# Editing an antibody Fv against a Rhizobium Rid family hydrolase

The target is a Rid family hydrolase from Rhizobium: MDDIIRRNPAGAPIGPGVFKAWGFSQSVSWMGMTHYAGIAPLSGDNPEEIVCIGAGSMRLQITHVLETLDYCLAADGLDRRRLLSWTIYVTSARAFFDASSTLVAWVGHSTPAATLIEVSGLAHPDQMIEITAVAAHAKKKIL

The starting Fv, with heavy (HC) and light (LC) chains each numbered sequentially: VH: EVQLQESGAELMKPGASVKISCKATGYTFPIYVLEWIKQRPGHSLEWIGEIYLNYDLTYYNEKVKGKVTFTADASSNTAYMQLSSLTSEDSAVYYCARLGIGYGYWGQGTTLTVSS VL: DIELTQSPATLSVTPGDSVSLSCRASQSTGSYKHWYQQKSHESPRLLIKYANRKESGIPSRFSGSGSGTDFTLSINSVETEDFGVYFCQQVYNDYWTFGGGTKLDIK

Modelled complex:
Amino acid sequence: MDDIIRRNPAGAPIGPGVFKAWGFSQSVSWMGMTHYAGIAPLSGDNPEEIVCIGAGSMRLQITHVLETLDYCLAADGLDRRRLLSWTIYVTSARAFFDASSTLVAWVGHSTPAATLIEVSGLAHPDQMIEITAVAAHAKKKIL
Amino acid sequence: EVQLQESGAELMKPGASVKISCKATGYTFPIYVLEWIKQRPGHSLEWIGEIYLNYDLTYYNEKVKGKVTFTADASSNTAYMQLSSLTSEDSAVYYCARLGIGYGYWGQGTTLTVSS
Amino acid sequence: DIELTQSPATLSVTPGDSVSLSCRASQSTGSYKHWYQQKSHESPRLLIKYANRKESGIPSRFSGSGSGTDFTLSINSVETEDFGVYFCQQVYNDYWTFGGGTKLDIK
Repeated sequence: MDDIIRRNPAGAPIGPGVFKAWGFSQSVSWMGMTHYAGIAPLSGDNPEEIVCIGAGSMRLQITHVLETLDYCLAADGLDRRRLLSWTIYVTSARAFFDASSTLVAWVGHSTPAATLIEVSGLAHPDQMIEITAVAAHAKKKIL
Repeated sequence: EVQLQESGAELMKPGASVKISCKATGYTFPIYVLEWIKQRPGHSLEWIGEIYLNYDLTYYNEKVKGKVTFTADASSNTAYMQLSSLTSEDSAVYYCARLGIGYGYWGQGTTLTVSS
Repeated sequence: DIELTQSPATLSVTPGDSVSLSCRASQSTGSYKHWYQQKSHESPRLLIKYANRKESGIPSRFSGSGSGTDFTLSINSVETEDFGVYFCQQVYNDYWTFGGGTKLDIK
């Protein structure tokens, strides 16, 4: 029987009031994989207090999303080399590709399976990007 | 705790070049973006540009293109700013700061004096 | 570039006075303004984020307000440690810019 583990890392830009109010966990692990809820360039302790970090700049929003994803991975004992796949939601594919050098540099040789999707909007009106991801855990030690 | 330590004050002649350093300690994230900011005496703060410490990425204020070059040594968490062809207009305090929501962490500043 | 105009350039006050410092943007930036304090021979210190959110450890006498183009930093009952220069910063678009500063001097 494999337990489902749900985690909301301390010190993340989104506070516990948001996870509670919107009914989600930042990461959920089962059967050697961890699923990450959408990482957004948002900060705030409550839904009413949400601000968009890097507003007006796809480059800065990519930077903040990737930094948050690194933080969330580290909280689960993982890093970017363990990413299997991600889906990248953007409000403008052109803005994304114009600014994507930051993301390409972040990924390096640890390239996940990827999908880019252009959408009409995201949770915050100034938000331009959100990333969902799946990561693989390392094998457990054998005693 | 994040700390940014800059190199010491510099006294330079016009036409010379200088290299200012900013060493980061206490930083545990894999992404590390340092901002460079100029303040001439009695003037406001002016953004010069940024460097991604762990990547080959730099962005410059268009006004300083050709004057400034950023480099980094990721193994020592140190960023460098080189200013070339110095003039009296380059006399200022130069800060490094960590990019975040705003600039919450600043170096102590490096005073550059260019005098004939 | 988004230009920020701060006024007044200098404000001379007695400890205990309450003051308001103005920052006007050349175009709307929503609530995307920060405020910094710089004391003599020190690095700038972040005071207010996103127009009205105090940074951790900032005294309650500081507050920020405004949106769009007009922003205000208010200091209730100025203390001697508050003298220095105050900068607004816009944090919208790719290139963040600072205002010219307001010097808060003792009368």

All structures and binding effects here are computed predictions that only experiments could confirm.

1. HC Y55F is predicted to be neutral, and the parent sequence stays as it is. Either ring at this CDR-H2 position lies against Ala105 and Trp106 on a target helix, so the tyrosine hydroxyl appears to add little.

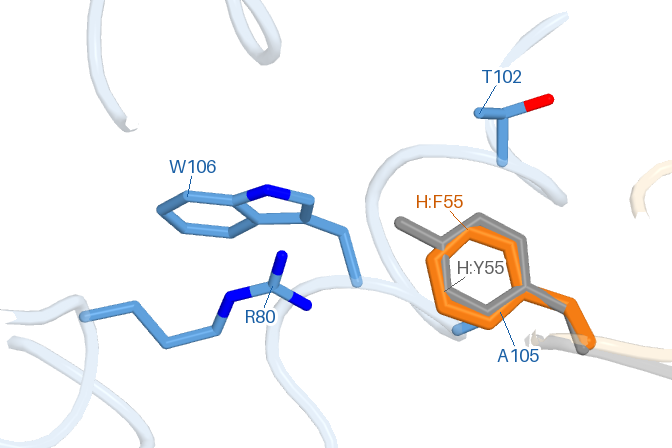
HC Y55F, with the old side chain gray, the new one orange, and target Arg80, Thr102, Ala105 and Trp106 blue. Throughout, dashed lines are the polar contacts of just the one model drawn; the text follows the consensus of the predictions, so the two can differ.

2. With LC V91L and Y92I in CDR-L3, the modelled interface deteriorates sharply. In the parent sequence, LC Val91 only grazes target Ala55, while LC Tyr92 covers Ala55 and Gly56. A flat ring may suit these small loop residues better than a branched isoleucine, but the mutant cannot be placed reliably on the target, and either edit could be responsible.

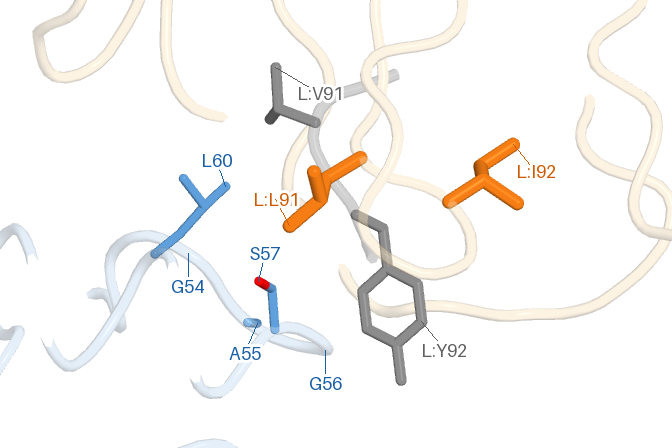
LC V91L and Y92I beside target Gly54 to Ser57 and Leu60.

3. Pairing HC V33Y with LC Y92N is predicted to be strongly deleterious. HC Val33 in CDR-H1 just reaches target Thr63, and a tyrosine might crowd that space. The LC edit again removes the ring lying on target Ala55 and Gly56. With no dependable model of the complex, both explanations remain guesses.

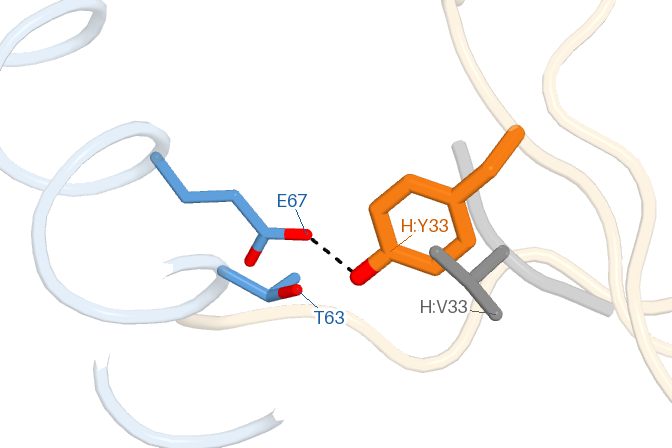
HC V33Y near target Thr63 and Glu67.

4. With HC P30S, Y55F, T58A and G100Y, the modelled interface improves, and this mutant becomes the parent sequence. HC Ser30 keeps proline's contact with target Asp70 and adds a hydrogen bond to it. In CDR-H3, where glycine scarcely reached target His64, HC Tyr100 packs against Leu60 and Thr63 and hydrogen-bonds to Glu67. HC Phe55 keeps the tyrosine's partners, and HC position 58 makes no lasting contact either way. Elsewhere, LC Asp94 trades a backbone hydrogen bond for a salt bridge with target Arg59. The new HC serine and tyrosine are the likeliest contributors, though neither is tested alone.

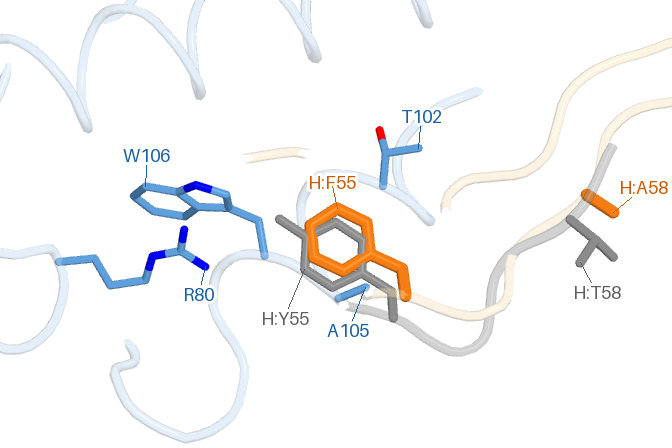
HC Y55F and T58A, with target Arg80, Thr102, Ala105 and Trp106.

5. HC V33Y together with HC L57I is predicted to be strongly deleterious. No trustworthy bound arrangement emerges. HC Leu57 had rested on target Ser101 and Thr102, and isoleucine, which branches nearer the backbone, may fit that helix less well. V33Y is shared with mutant 3, which casts suspicion on the bulky ring without isolating it.

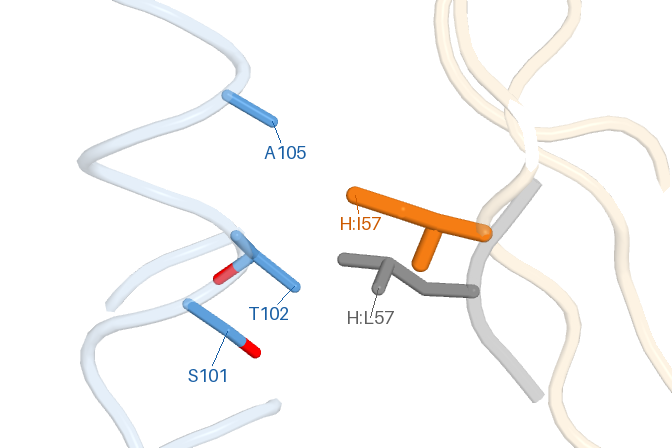
HC L57I beside target Ser101, Thr102 and Ala105.

6. Under HC S30K, Y52Q, L57F and I101F, the modelled interface deteriorates severely. HC Lys30 loses the hydrogen bond to target Asp70. HC Gln52 hydrogen-bonds to target Thr102 but gives up the tyrosine's bond to Thr63 and its packing across Arg59, Thr63 and Thr102. HC Ile31 also comes away from the target. HC Phe57 keeps the leucine's partners and HC Phe101 adds target Pro13, so the losses around HC positions 30 and 52 seem the likelier cause.

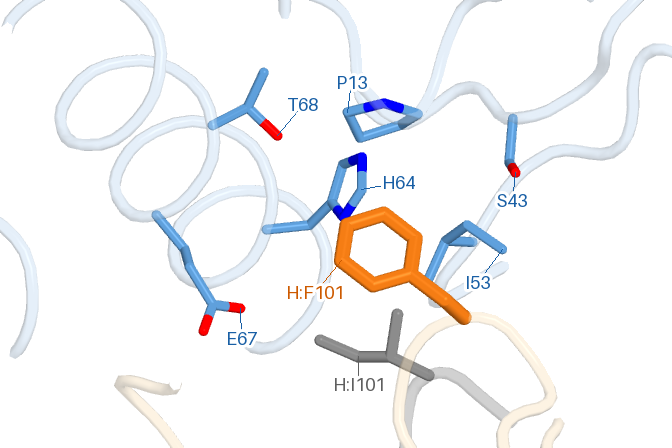
HC I101F among target Pro13, Ile53, His64 and Glu67.

7. The combination of HC N54E and LC T29I is predicted to be neutral and is not kept. Both sit in CDRs, yet neither engages the target consistently before or after. LC Tyr92 gains a backbone hydrogen bond with target Gly56 while HC Tyr52 leaves target Arg59, with no evident net effect.

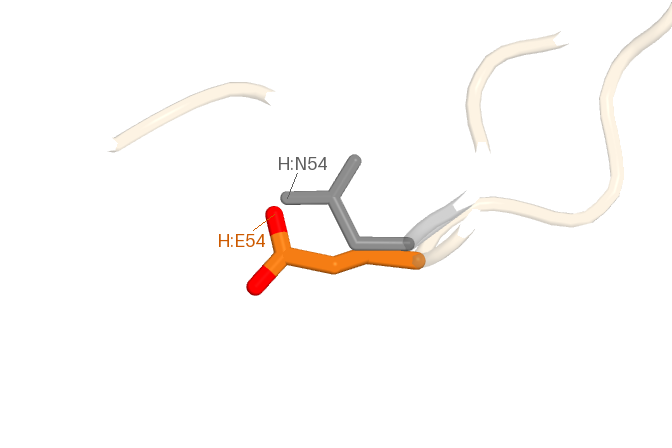
HC N54E, with no target residue close enough to draw.

8. HC F55Y with LC Y32Q, Y50L and D94Y is predicted to be highly deleterious. The mutant's position on the target is uncertain, so only the old contacts can guide us. LC Tyr32 had packed on target Ala55 and hydrogen-bonded to Asp126, LC Tyr50 had covered target Val51 and Ile53, and LC Asp94 had paired with target Ser57 and Arg59. Since the HC edit reverses a swap that was neutral alone, losing the LC rings or the carboxylate probably matters more.

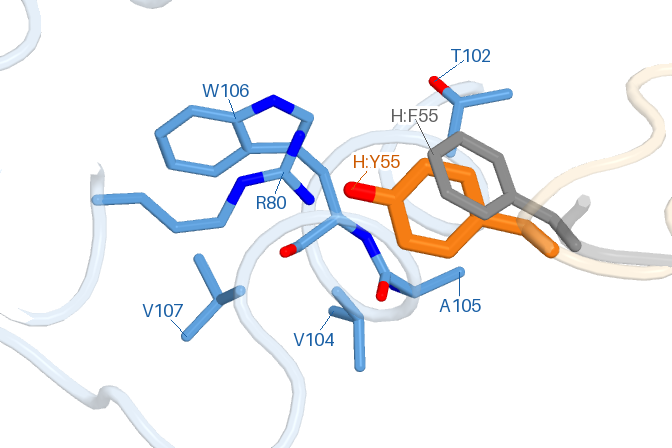
HC F55Y laid onto the parent's pose, near target Arg80, Thr102, Ala105 and Trp106.

9. HC Y32L alone is predicted to be beneficial and joins the parent sequence. Neither side chain at this CDR-H1 position holds a steady contact with the target, so direct contacts do not explain the gain. Across the site, LC Tyr32 now meets target Val51 and LC Val91 meets target Leu60, perhaps because the Fv settles a little differently.

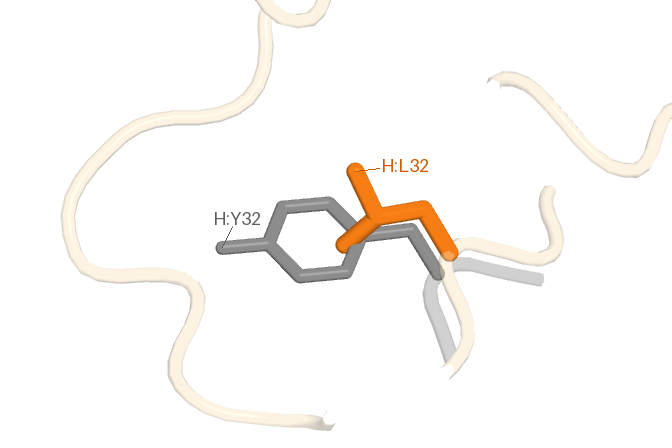
HC Y32L, with no target residue within drawing distance.

10. With HC V33L and LC N93G, the modelled interface improves, and both edits are carried forward. HC Leu33 brushes target Arg59 and Leu60 instead of Thr63. The backbone hydrogen bond at LC position 93 moves from target Gly56 to Ala55, a shift that glycine's flexibility may allow. HC Tyr52 gains a hydrogen bond to target Arg59 and LC Tyr32 regains its bond to target Asp126, although HC Leu57 slips off target Thr102. The credit cannot be divided between the edits.

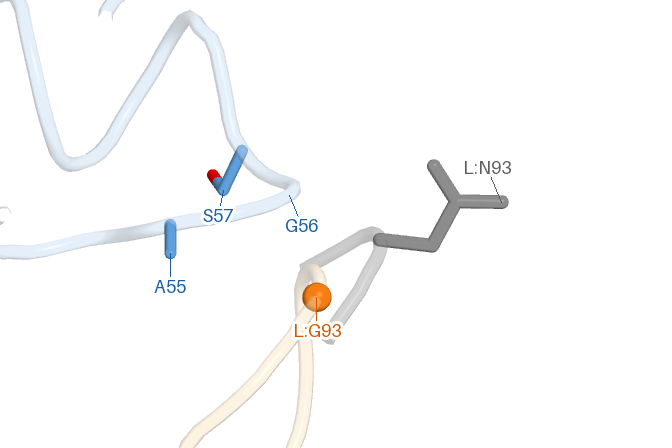
LC N93G beside target Ala55, Gly56 and Ser57.

11. The mutant carrying HC Y27N, I31H and I101Y plus LC Y32I is predicted to be strongly deleterious. HC His31 keeps most of the isoleucine's packing but loses target Glu67, and HC Tyr101 leaves the hydrophobic target Ile53 for His64 and Glu67. LC Ile32, lacking both ring and hydroxyl, gives up target Ala55 and Asp126 and only skims the loop at Cys52 to Gly54. HC position 27 stays out of contact. Any of these losses could contribute.

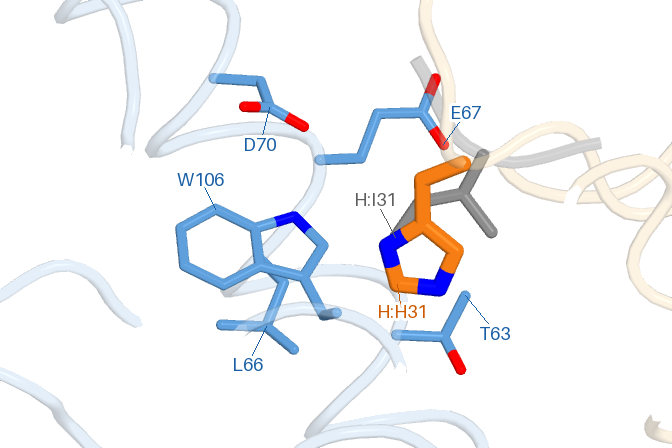
HC I31H among target Thr63, Leu66, Glu67, Asp70 and Trp106.

12. On its own, HC I101R is predicted to be neutral, leaving the parent sequence unchanged. The arginine preserves the packing on target Ile53 and adds a hydrogen bond to His64 and a salt bridge to Glu67. Those additions may only repay the cost of stripping water from a charged group, particularly as HC Arg98 already pairs with the same glutamate.

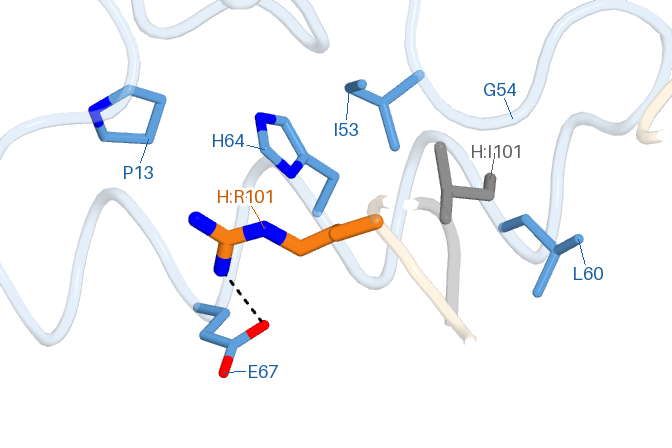
HC I101R with target Ile53, Leu60, His64 and Glu67.

13. When HC R98E is combined with LC Y50G, R53Y and Y92H, the modelled interface deteriorates. Reversing the charge at HC position 98 removes the salt bridge to target Glu67. LC Gly50 has no side chain to cover target Val51 and Ile53, LC Tyr53 loses the bond to the backbone of target Glu49, and LC His92 retains target Gly56 but not Ala55. New hydrogen bonds from HC Ser30 and the HC Ile31 backbone to target Glu67 apparently fail to compensate.

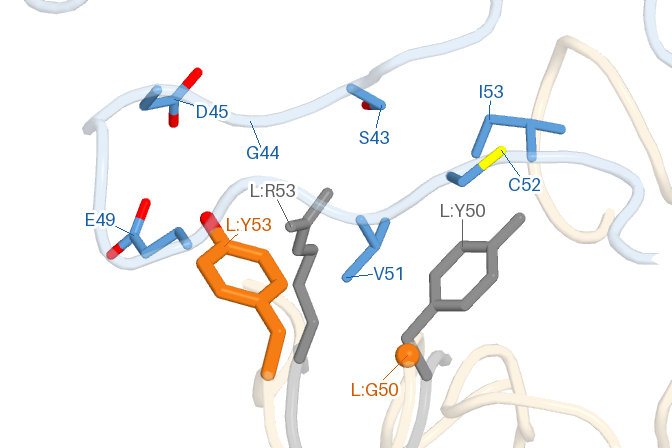
LC R53Y and Y50G near target Ser43, Glu49, Val51 and Ile53.

14. HC F29Y with I101R leaves the modelled interface about as good as before, and neither edit is kept. HC Tyr29 lies on target Glu67 as the phenylalanine did, its hydroxyl finding no target partner. HC Arg101 repeats its polar contacts with target His64 and Glu67, again without a predicted advantage.

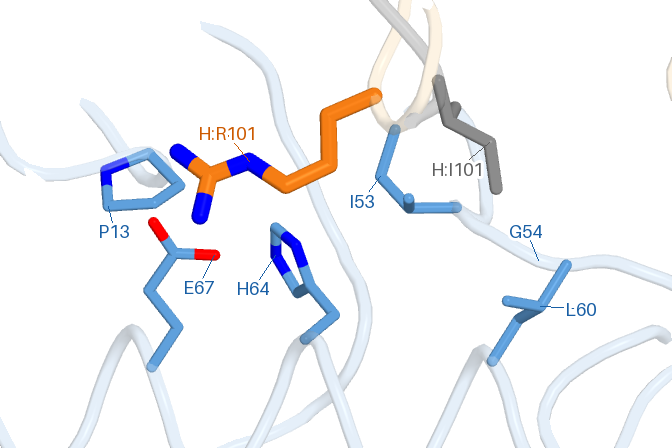
HC I101R near target Pro13, Ile53, His64 and Glu67.

15. HC Y27R and I31H together are predicted to be deleterious. HC Ile31 had fitted against target Thr63, Leu66, Glu67 and Trp106. Histidine hydrogen-bonds to the backbone of target Thr63 but no longer packs on that residue or Leu66, and HC Phe55 loses target Thr102. This partly hydrophobic patch probably prefers an aliphatic side chain, although HC Arg27, which makes no steady contact, could act indirectly.

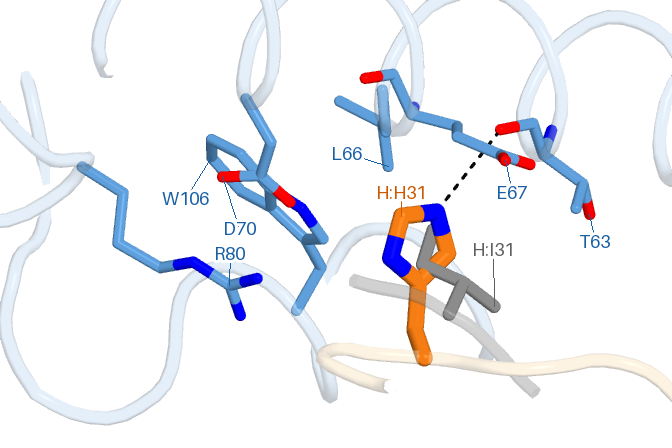
HC I31H with target Thr63, Leu66, Glu67 and Trp106.

The best design is mutant 10, whose interface is confidently modelled and predicted to be far better than the starting one. It carries HC P30S, Y32L, V33L, Y55F, T58A and G100Y, with LC N93G.

Its sequence is: VH: EVQLQESGAELMKPGASVKISCKATGYTFSILLLEWIKQRPGHSLEWIGEIYLNFDLAYYNEKVKGKVTFTADASSNTAYMQLSSLTSEDSAVYYCARLYIGYGYWGQGTTLTVSS VL: DIELTQSPATLSVTPGDSVSLSCRASQSTGSYKHWYQQKSHESPRLLIKYANRKESGIPSRFSGSGSGTDFTLSINSVETEDFGVYFCQQVYGDYWTFGGGTKLDIK

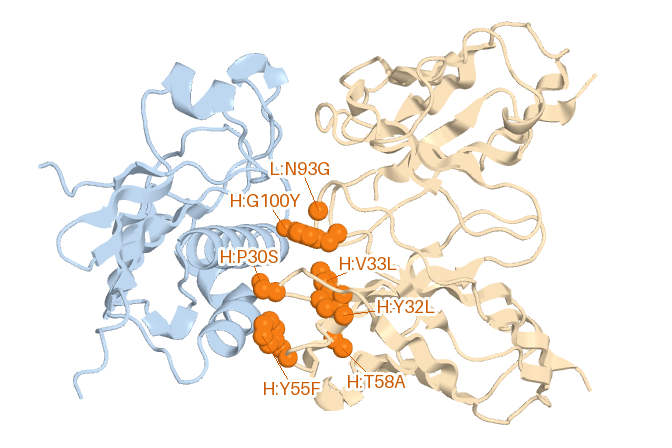
The final complex, with the target pale blue, the binder pale orange and side chains that differ from the start as orange spheres.

The predictions favor a heavy chain that covers the target helix from Arg59 to Asp70 with close packing and matched polar groups. HC Glu50 and Arg98 complement the charges of target Arg59 and Glu67, and the small hydroxyl of HC Ser30 reaches target Asp70. Between them sit an aliphatic HC Ile31 and tyrosines at HC positions 52 and 100 that both pack and hydrogen-bond. On the target helix bearing Ser101 and Trp106, the models favor HC Leu57 and accept either phenylalanine or tyrosine at HC position 55. Leucine is preferred to tyrosine at HC position 32, apparently for indirect reasons.

For the light chain, the predictions favor tyrosines at positions 32, 50 and 92, lying over target Val51 to Gly56 and reaching Asp126. Hydrogen bonds complete the fit, from LC Arg53 and Gly93 to the target backbone and from LC Asp94 to target Ser57.

The models argue against removing those LC rings, placing tyrosine at HC position 33 or histidine at HC position 31, and breaking the charge pairs, although each warning rests on mutants with several edits. They give no reward for the extra polar contacts of arginine at HC position 101, where an isoleucine against target Ile53 is enough.